# Shaping an antibody against an archaeal ArsR family regulator

The target is an ArsR family transcriptional regulator from a Nitrososphaerota archaeon, possibly just one domain of it. Its site spans helices, strands and connecting loops, and the binder is an antibody Fv. All structures and binding outcomes here are computer predictions, not measurements.

Target sequence: MENQKIKKAILTAMADPEMVNIINSTMYQSKSVYDIIMETKMPHTTAYRKIKWLVEQDLLVVDRICITDEGKKYSLFLSVFRSIVVKYENMKIVIETEQNIDPVNRLTERFFSL

Starting design: VH: QVQLQESGAEVMKPGASVKISCKATGYNFTSFYMEWVKQRPGHGLEWIGEIFPGTGNTYYNEKFKGKATFTADTSSNTAYMQLSSLTSEDSAVYYCARSSHERKYWGQGTTLTVSS VL: DIELTQSPATLSVTPGDSVSLSCRASQSIYSSLHWYQQKSHESPRLLIKYASELQSGIPSRFSGSGSGTDFTLSINSVETEDFGMYFCQQKYQQPKTFGGGTKLEIK

Computed backbone of the complex, before any changes:
């Protein structure tokens, strides 16, 4: 049951070019919404909405809280996965994942291995 | 006013260790990454890695793992980089730097000379 | 690691000339390409962030363009204070690598 929810979330994200860009941008280092917007040039409203959804689906996590020069807090986001392989064989969808090696994400490797 | 003041030039023998300091003033030291960068003549700039002083978390460029070690002292707002097992290839200028969305601030650089 | 290749290695120009400096990434870094200037005996200075955003306080004769793998720093009407080294850096993924640099020198 949990495996079906996470499968659907992964497939939904991989079908969305902007979500793929967010995942790619945050795969090897955590980044703010500002960093993601400036790198990918996506609209602000779109970025906030899709990042929020990815966090709700456990595809992104908050890695760290930083501040601006004016002292305003903001979050850095990190992809839960380093790689995602989708196979469709024998009328089944099989998703293989490699968790991010960051120590914070090491424990999730067993939860998300499908 | 953000300022990063590095320690003075060092002349060292091969095999020794050195600790370069970077004192930060004018901002909240614990809430920004501090980066370290190496510059040798003819080799350009090399990103060594970074530390988040608020948590002590570090990231090292694989090329510098085992060579460089970062620490931070939040009571003195000072970041440190230790270089171990020095060779002539470690002779360089070393910068600390702090980045935000708005700006990047650099230390003045610490010249390290390793000679026999 | 993402490699950045800067070209040319050296540009010899007269003040008033306009120049373009190239930085090419070994894989897509989207727009996460940042340009620095370094004058003799000084620390680097950020000029352009995210490929095209001019840093506050930098003269408007500097501009940046590109995305993906190919990036350009342009200087319209070079001034004597512009001579020095120019580096690109990618911040798309760690390690946050630099290019080898382009030296802008007086002809």
């Amino acid at each position: 049951m949990e495996n079906q929810k996470i499968k659907k979330a992964i497939l939904t994200a991989m079908a969305d070019p902007e979500m793929v860009n967010i995942i790619n941008s945050t795969m090897y280092q955590s980044k703010s919404v500002y960093d993601i917007i400036m790198e990918t040039k996506m609209p602000h409203t779109t970025a906030y909405r899709k990042i929020k959804w990815l966090v709700e689906q456990d595809l992104l996590v908050v890695d760290r809280i930083c501040i601006t020069d004016e002292g305003k807090k903001y979050s850095l986001f990190l992809s839960v996965f380093r790689s995602i392989v989708v196979k469709y064989e024998n009328m089944k969808i099989v998703i293989e994942t490699e968790q991010n090696i960051d120590p914070v994400n090491r424990l999730t490797e067993r939860f998300f291995s499908l | 006013q953000v300022q990063l003041q590095e320690s003075g030039a060092e002349v060292m023998k091969p095999g020794a260790s050195v600790k370069i300091s970077c004192k930060a003033t004018g901002y909240n030291f614990t809430s920004f990454y501090m980066e370290w960068v190496k510059q040798r003549p003819g080799h350009g700039l090399e990103w060594i890695g970074e530390i988040f002083p608020g948590t002590g978390n570090t990231y090292y460029n694989e090329k510098f793992k085992g060579k460089a070690t970062f620490t931070a002292d939040t009571s003195s707002n000072t970041a440190y980089m230790q270089l171990s097992s020095l060779t002539s290839e470690d002779s360089a200028v070393y910068y600390c730097a702090r980045s935000s969305h708005e700006r990047k601030y650099w230390g003045q650089g610490t010249t390290l000379t390793v000679s026999s | 690691d993402i490699e950045l290749t800067q070209s040319p290695a050296t540009l010899s120009v007269t003040p008033g000339d306009s120049v373009s400096l190239s930085c090419r990434a070994s894989q897509s870094i989207y727009s996460s390409l940042h340009w620095y200037q370094q004058k003799s005996h000084e620390s680097p200075r950020l000029l352009i962030k995210y490929a095209s955003e001019l840093q506050s306080g930098i003269p408007s004769r500097f501009s940046g363009s590109g995305s993906g793998t190919d990036f350009t720093l342009s200087i319209n009407s070079v001034e004597t204070e512009d001579f020095g080294m120019y580096f690109c850096q990618q911040k798309y993924q760690q390690p946050k690598t630099f290019g080898g640099g382009t030296k802008l020198e007086i002809k």

H: and L: mark the antibody's heavy and light chains, each numbered sequentially, and unprefixed residues belong to the target. Each mutant is made from, and compared with, the best design so far. Its edits are dropped unless stated otherwise.

## The Ile67 strand and the acidic loop

What does H:S31G + H:S100Y do? H:Ser31 rests against Ile67, and H:Ser100 hydrogen-bonds to Asp69.

Result: The pair is predicted to impair binding greatly, and no reliable complex emerges. Trading a small hydrogen-bonding group for a bulky ring may matter, but the edits cannot be separated.

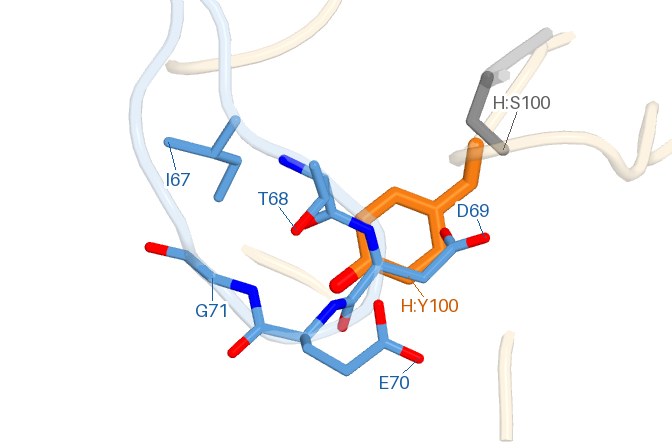
H:S100Y overlaid on the earlier pose near Ile67 to Gly71, with the old side chain gray, the new one orange and the target blue. These views use one predicted model apiece and draw its polar contacts as dashes; the description keeps to bonds found in a majority of the models.

How does H:E102K + L:S31D fare? H:Glu102 lies against Asp69 and near Glu70, both acidic like itself. L:Ser31 packs against Glu39, and their backbones share a hydrogen bond.

Result: It is predicted to impair binding severely, leaving the pose uncertain. Lysine looks complementary to the acidic loop, but aspartate may repel Glu39, and either edit could be responsible.

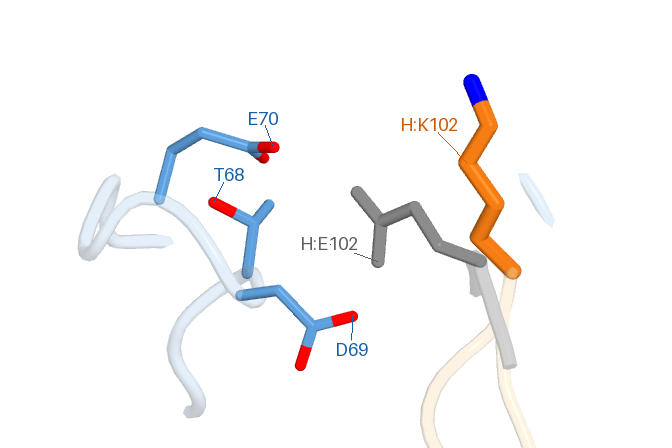
H:E102K placed on the earlier pose beside Thr68, Asp69 and Glu70.

## The light-chain loops and the helices

What follows from H:N57R + L:Y92N? H:Asn57 touches Arg64, while L:Tyr92 leans on Ser25 and bonds to Lys31 through its backbone.

Result: The mutant is predicted to impair binding sharply. H:Arg57 forms a salt bridge with Asp63 but crowds the positive Arg64. L:Asn92 keeps the backbone bond and trades Ser25 for a hydrogen bond to Glu39. Elsewhere, L:Tyr30 loses Asn21 and H:His101 loses its bond to Ser32. Repulsion and this rearrangement probably outweigh the gains.

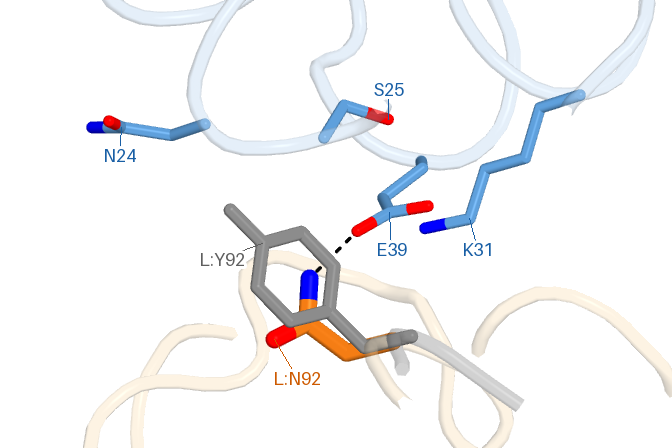
L:Y92N among Asn24, Ser25, Lys31 and Glu39.

What about L:Y30L + L:E53Q? L:Tyr30 packs against Asn21 and hydrogen-bonds to it, and L:Glu53 lies on Met38.

Result: Predicted binding is essentially unchanged. L:Leu30 settles against Thr40, and L:Gln53 only grazes Tyr34 and Met38. The bond to Asn21 seems dispensable, perhaps because leucine supplies other packing.

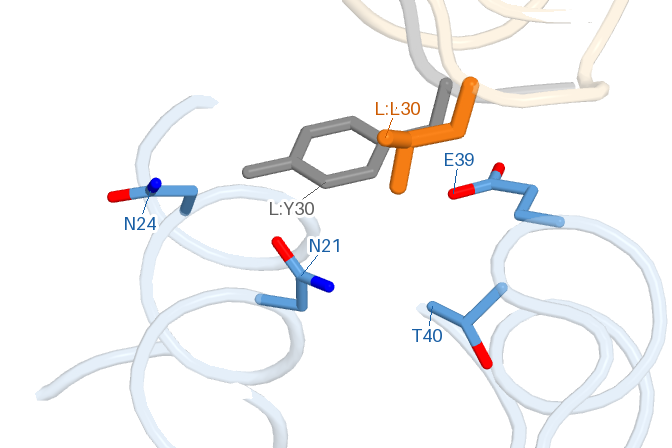
L:Y30L with Asn21, Asn24, Glu39 and Thr40.

How does the interface respond to L:S32G + L:Q93T? L:Ser32 touches and hydrogen-bonds to Glu39, and L:Gln93 lies against Tyr28.

Result: These edits are predicted to impair binding. Both smaller residues scarcely reach their partners, and H:His101 loses its bond to the target's Ser32. Shortening these side chains probably gives up useful contact.

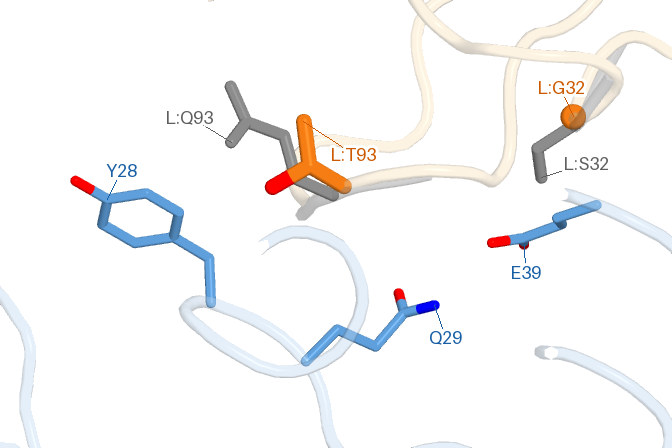
L:Q93T and L:S32G with Tyr28, Gln29 and Glu39.

## Around Asp69 and Glu39

Where does H:F32Y + H:E102L lead? H:Phe32 covers Ile67 and Thr68, and H:Glu102 sits against the acidic loop.

Result: It is predicted to impair binding greatly, with no dependable pose. Tyrosine adds only a hydroxyl, so the greasy leucine in polar surroundings is the likelier cause.

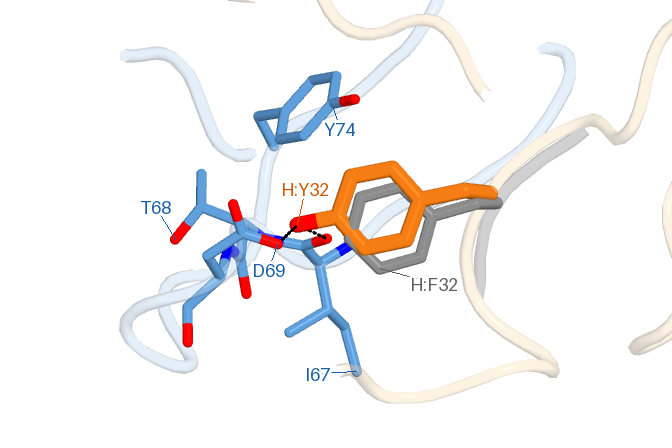
H:F32Y near Ile67, Thr68, Asp69 and Tyr74.

What happens with H:S31D + L:Y30G? The serine contacts Ile67, and the tyrosine contacts Asn21.

Result: The combination is predicted to impair binding heavily, and the antibody finds no settled position. Glycine removes the bulk that leucine retained, while aspartate brings charge toward a hydrophobic side chain. Either could be costly.

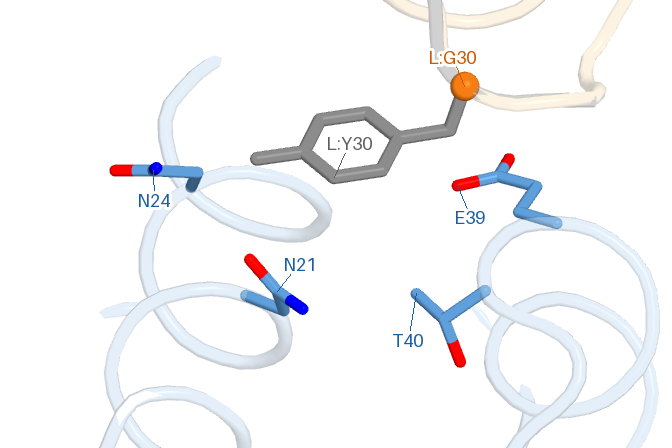
L:Y30G overlaid on the earlier pose near Asn21, Asn24, Glu39 and Thr40.

What is the effect of H:R103E + L:S31I? H:Arg103 just brushes Asp69, and L:Ser31 pairs backbones with Glu39.

Result: This mutant is predicted to impair binding severely and yields no trustworthy complex. Glutamate may be repelled by the acidic loop, and branched isoleucine may hinder the close backbone approach.

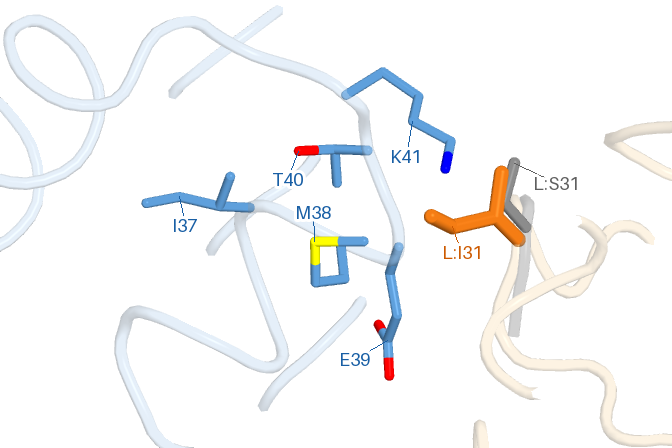
L:S31I placed on the earlier pose beside Ile37 to Lys41.

What comes of H:R98K + L:K91P? H:Arg98 forms a salt bridge with Asp69, while L:Lys91 skims Gln29, Lys31 and Glu39.

Result: Together they are predicted to impair binding greatly, leaving the complex unresolved. Lysine keeps the charge but lacks arginine's reach and forked tip, and proline could distort CDR-L3.

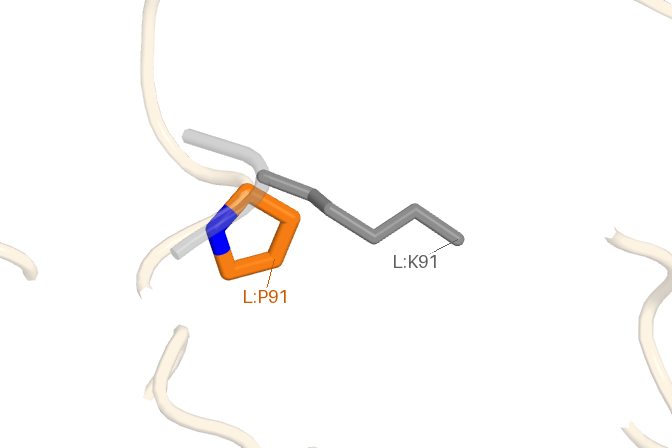
L:K91P, with no target residue near enough to draw.

How does H:E102T + L:Y92Q compare? The glutamate adjoins Asp69, and the tyrosine contacts Ser25 and Lys31.

Result: It is predicted to impair binding sharply, without a credible pose. As with asparagine, losing the ring at L:92 may hurt, though H:102 changes too.

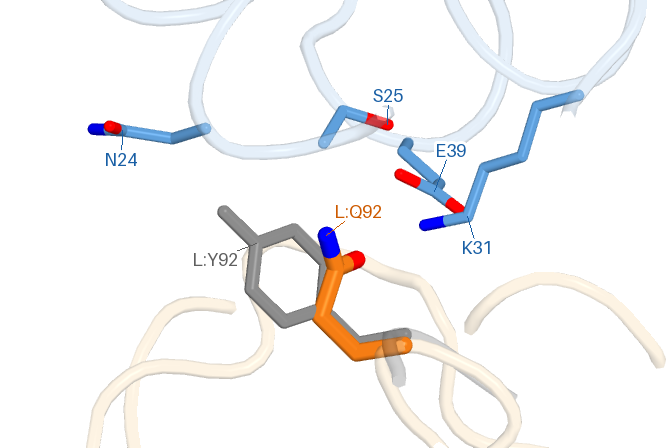
L:Y92Q overlaid on the earlier pose near Asn24, Ser25, Lys31 and Glu39.

What does H:E102G + L:Y30R bring? Again the old residues touch Asp69 and Asn21, respectively.

Result: The pair is predicted to impair binding greatly, and placement is again uncertain. Every replacement of H:Glu102 accompanies a large loss, although always with a second edit. Despite its acidic neighbours, this glutamate may support the shape of CDR-H3.

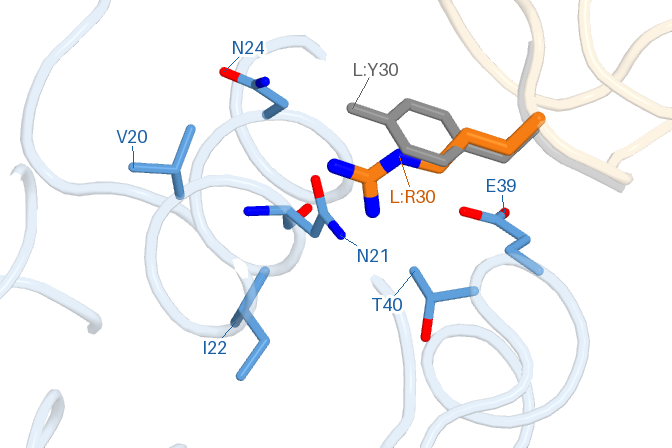
L:Y30R placed on the earlier pose near Asn21, Asn24, Glu39 and Thr40.

## CDR-L3 and the Tyr28 loop

What changes with L:Y92F + L:Q93R? L:Tyr92 meets Ser25 and Lys31, and L:Gln93 rests on Tyr28.

Result: This mutant is predicted to improve binding and becomes the best design so far, so both edits carry forward. L:Phe92 retains the old contacts and adds Asn24, while L:Arg93 stays on Tyr28. L:Tyr30 also gains Asn24 and Thr40. A ring without its hydroxyl may nestle closer, and arginine suits an aromatic face, but neither edit can take sole credit.

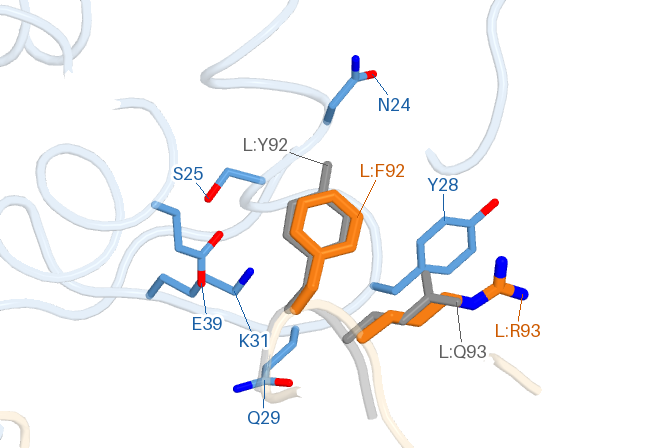
L:Y92F and L:Q93R with Asn24, Ser25, Tyr28, Lys31 and Glu39.

## CDR-H1, CDR-H3 and CDR-L2

How does H:F32Y + H:Y105V perform? H:Phe32 packs against Ile67 and Thr68, whereas H:Tyr105 has no lasting target contact.

Result: Predicted binding stays about level. H:Tyr32 keeps the packing and hydrogen-bonds to the backbones of Ile67 and Asp69, while H:Val105 remains out of contact. The new bonds may merely replace bonds to water. This tolerance also points toward H:E102L in the earlier pairing.

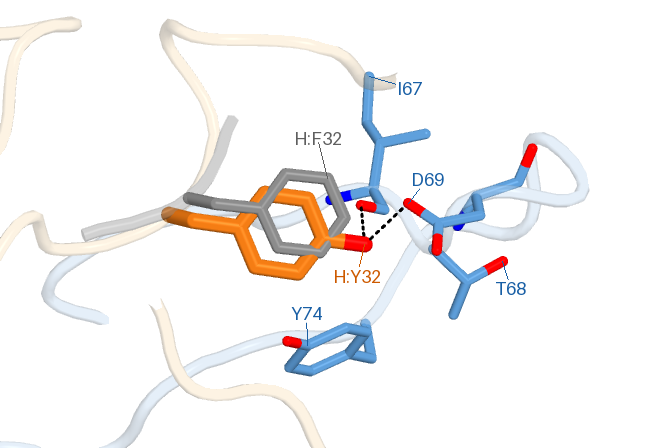
H:F32Y beside Ile67, Thr68, Asp69 and Tyr74.

What about H:F32I + L:Y50I? H:Phe32 covers Ile67 and Thr68. L:Tyr50 lies across Tyr34, Met38 and Glu39, hydrogen-bonds to Asp35, and bonds to Lys41 through its backbone.

Result: The edits are predicted to impair binding severely, and no convincing pose remains. Isoleucine offers neither a flat face nor a hydroxyl, which plausibly matters most at the well-connected L:50.

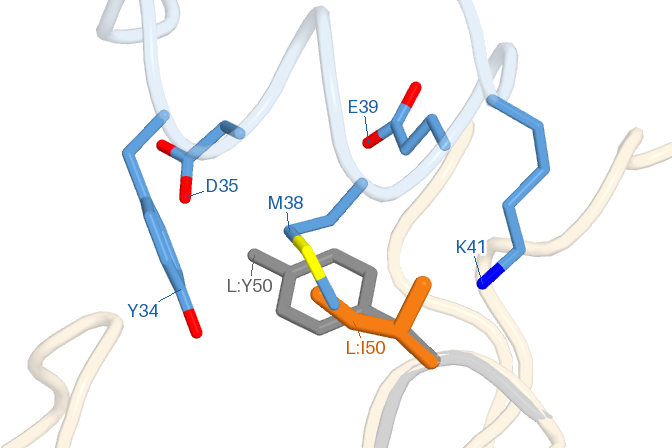
L:Y50I overlaid on the earlier pose near Tyr34, Asp35, Met38, Glu39 and Lys41.

What happens with H:F32Y + H:R103Y? The phenylalanine sits on Ile67 and Thr68, and the arginine is at the fringe of Asp69.

Result: This pairing is predicted to impair binding. H:Tyr32 bonds to Ile67 and Asp69, but H:Tyr103 makes no stable contact. H:Asn28 loses Ile67, and H:Glu102 shifts from the acidic pair. Since H:F32Y is tolerated alongside H:Y105V, losing the arginine is the likelier cause, perhaps because it offsets nearby negative charge.

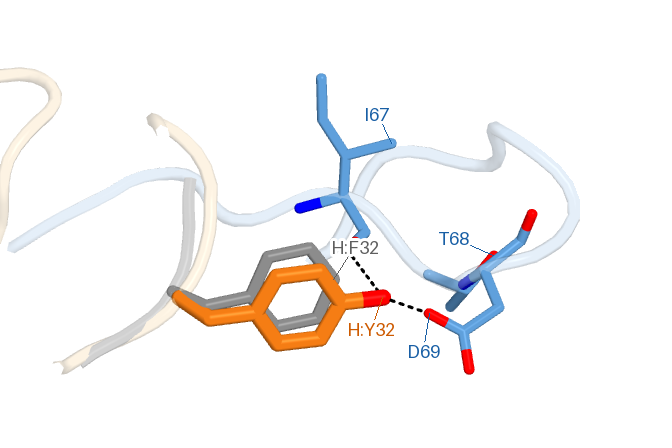
H:F32Y with Ile67, Thr68 and Asp69.

Where does H:Y33D + L:S52D take the design? H:Tyr33 packs against and hydrogen-bonds to Arg64, while L:Ser52 hardly reaches Lys41.

Result: The mutant is predicted to improve binding, and both edits join the best design so far. H:Asp33 forms a salt bridge with Arg64, and L:Asp52 forms one with Lys41. L:Phe92 trades Ser25 for Glu39, and L:Tyr50 loses Tyr34. Matching these positive charges probably explains the gain, though each edit's share is unknown.

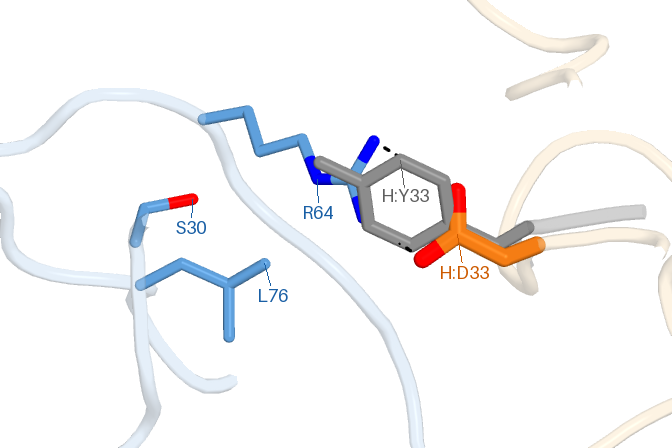
H:Y33D with Ser30, Arg64 and Leu76.

What does H:S31G + H:F32H do? Both old side chains now rest against Ile67.

Result: It is predicted to improve binding, and both edits are kept. H:Gly31 pairs its backbone with that of Ile67, and H:His32 hydrogen-bonds to the same residue's backbone. H:Glu50 gains a salt bridge with Arg64, and H:Glu102 bonds to the backbone of Asp69. The smaller residues may let CDR-H1 approach the strand more closely. H:S31G also appears in the first mutant, so its effect seems to depend on context.

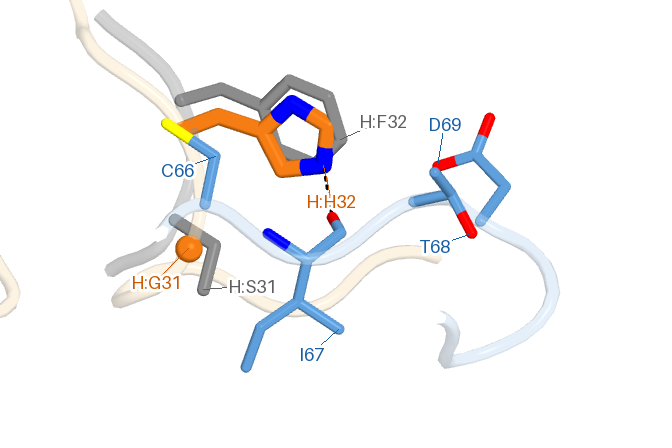
H:F32H and H:S31G along Cys66, Ile67, Thr68 and Asp69.

How does H:S100Y + L:E53N fare? H:Ser100 now only brushes Tyr74, while L:Glu53 hydrogen-bonds to Tyr34 and lies on Met38.

Result: Predicted binding is about the same, so neither edit is kept. H:Tyr100 packs against Thr68 and Tyr74, but L:Asn53 retains only Met38, and H:Glu102 loses its Thr68 contact and Asp69 bond. Gains and losses may cancel. Tyrosine is accommodated here, perhaps because the serine has already left Asp69.

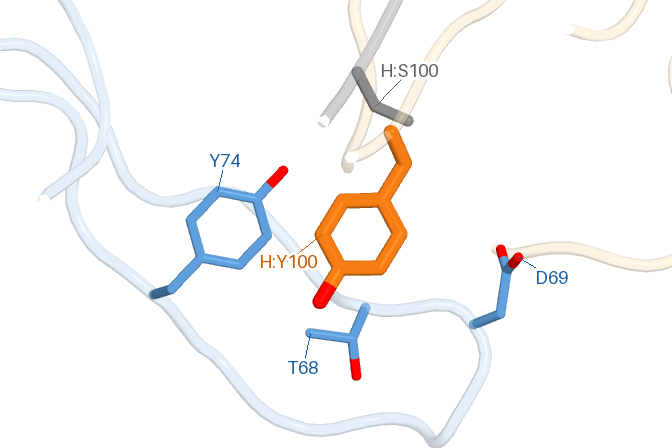
H:S100Y with Thr68, Asp69 and Tyr74.

## What this target wants from a binder

The best design overall carries H:S31G + H:F32H + H:Y33D + L:S52D + L:Y92F + L:Q93R. It is predicted to improve binding greatly over the start, with a confidently modelled interface.

Final design: VH: QVQLQESGAEVMKPGASVKISCKATGYNFTGHDMEWVKQRPGHGLEWIGEIFPGTGNTYYNEKFKGKATFTADTSSNTAYMQLSSLTSEDSAVYYCARSSHERKYWGQGTTLTVSS VL: DIELTQSPATLSVTPGDSVSLSCRASQSIYSSLHWYQQKSHESPRLLIKYADELQSGIPSRFSGSGSGTDFTLSINSVETEDFGMYFCQQKFRQPKTFGGGTKLEIK

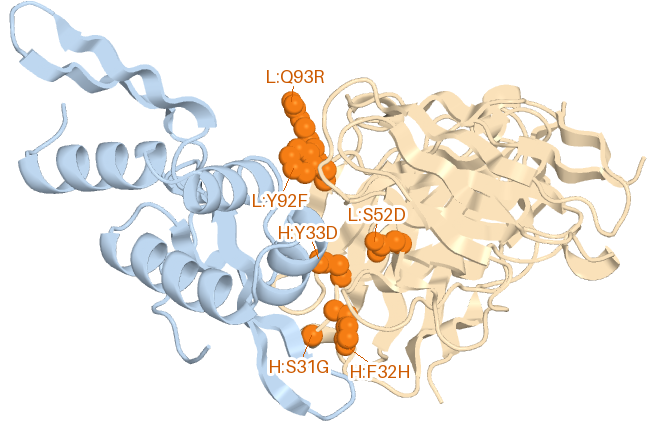
The final complex, with the target pale blue, the binder pale orange and the changed side chains as orange spheres.

The predictions favor matching the target's accessible charges: acids at H:33 and H:50 for Arg64, aspartate at L:52 for Lys41, and arginine at H:98 for Asp69. Along the strand, they favor glycine at H:31 and histidine at H:32, both bonding to the backbone of Ile67.

Rings carry much of the modelled packing: H:Phe52 on Arg64 and Cys66, H:His101 on Tyr34 and Tyr74, L:Tyr50 on Met38 and Glu39, and L:Phe92 on Asn24 and Glu39. Small serines suit L:31 and L:32 beside Glu39, and a long side chain suits L:93 against Tyr28. L:30 accepts tyrosine or leucine, and L:53 seems tolerant.

The predictions argue against positive charge near Arg64, glycine at L:30 or L:32, proline at L:91, and losing the rings at L:50 or L:92. They also favor leaving H:Glu102 and H:Arg103 in place, even though the glutamate looks like a charge mismatch. Because every mutant carries two edits, these preferences for individual positions remain inferences.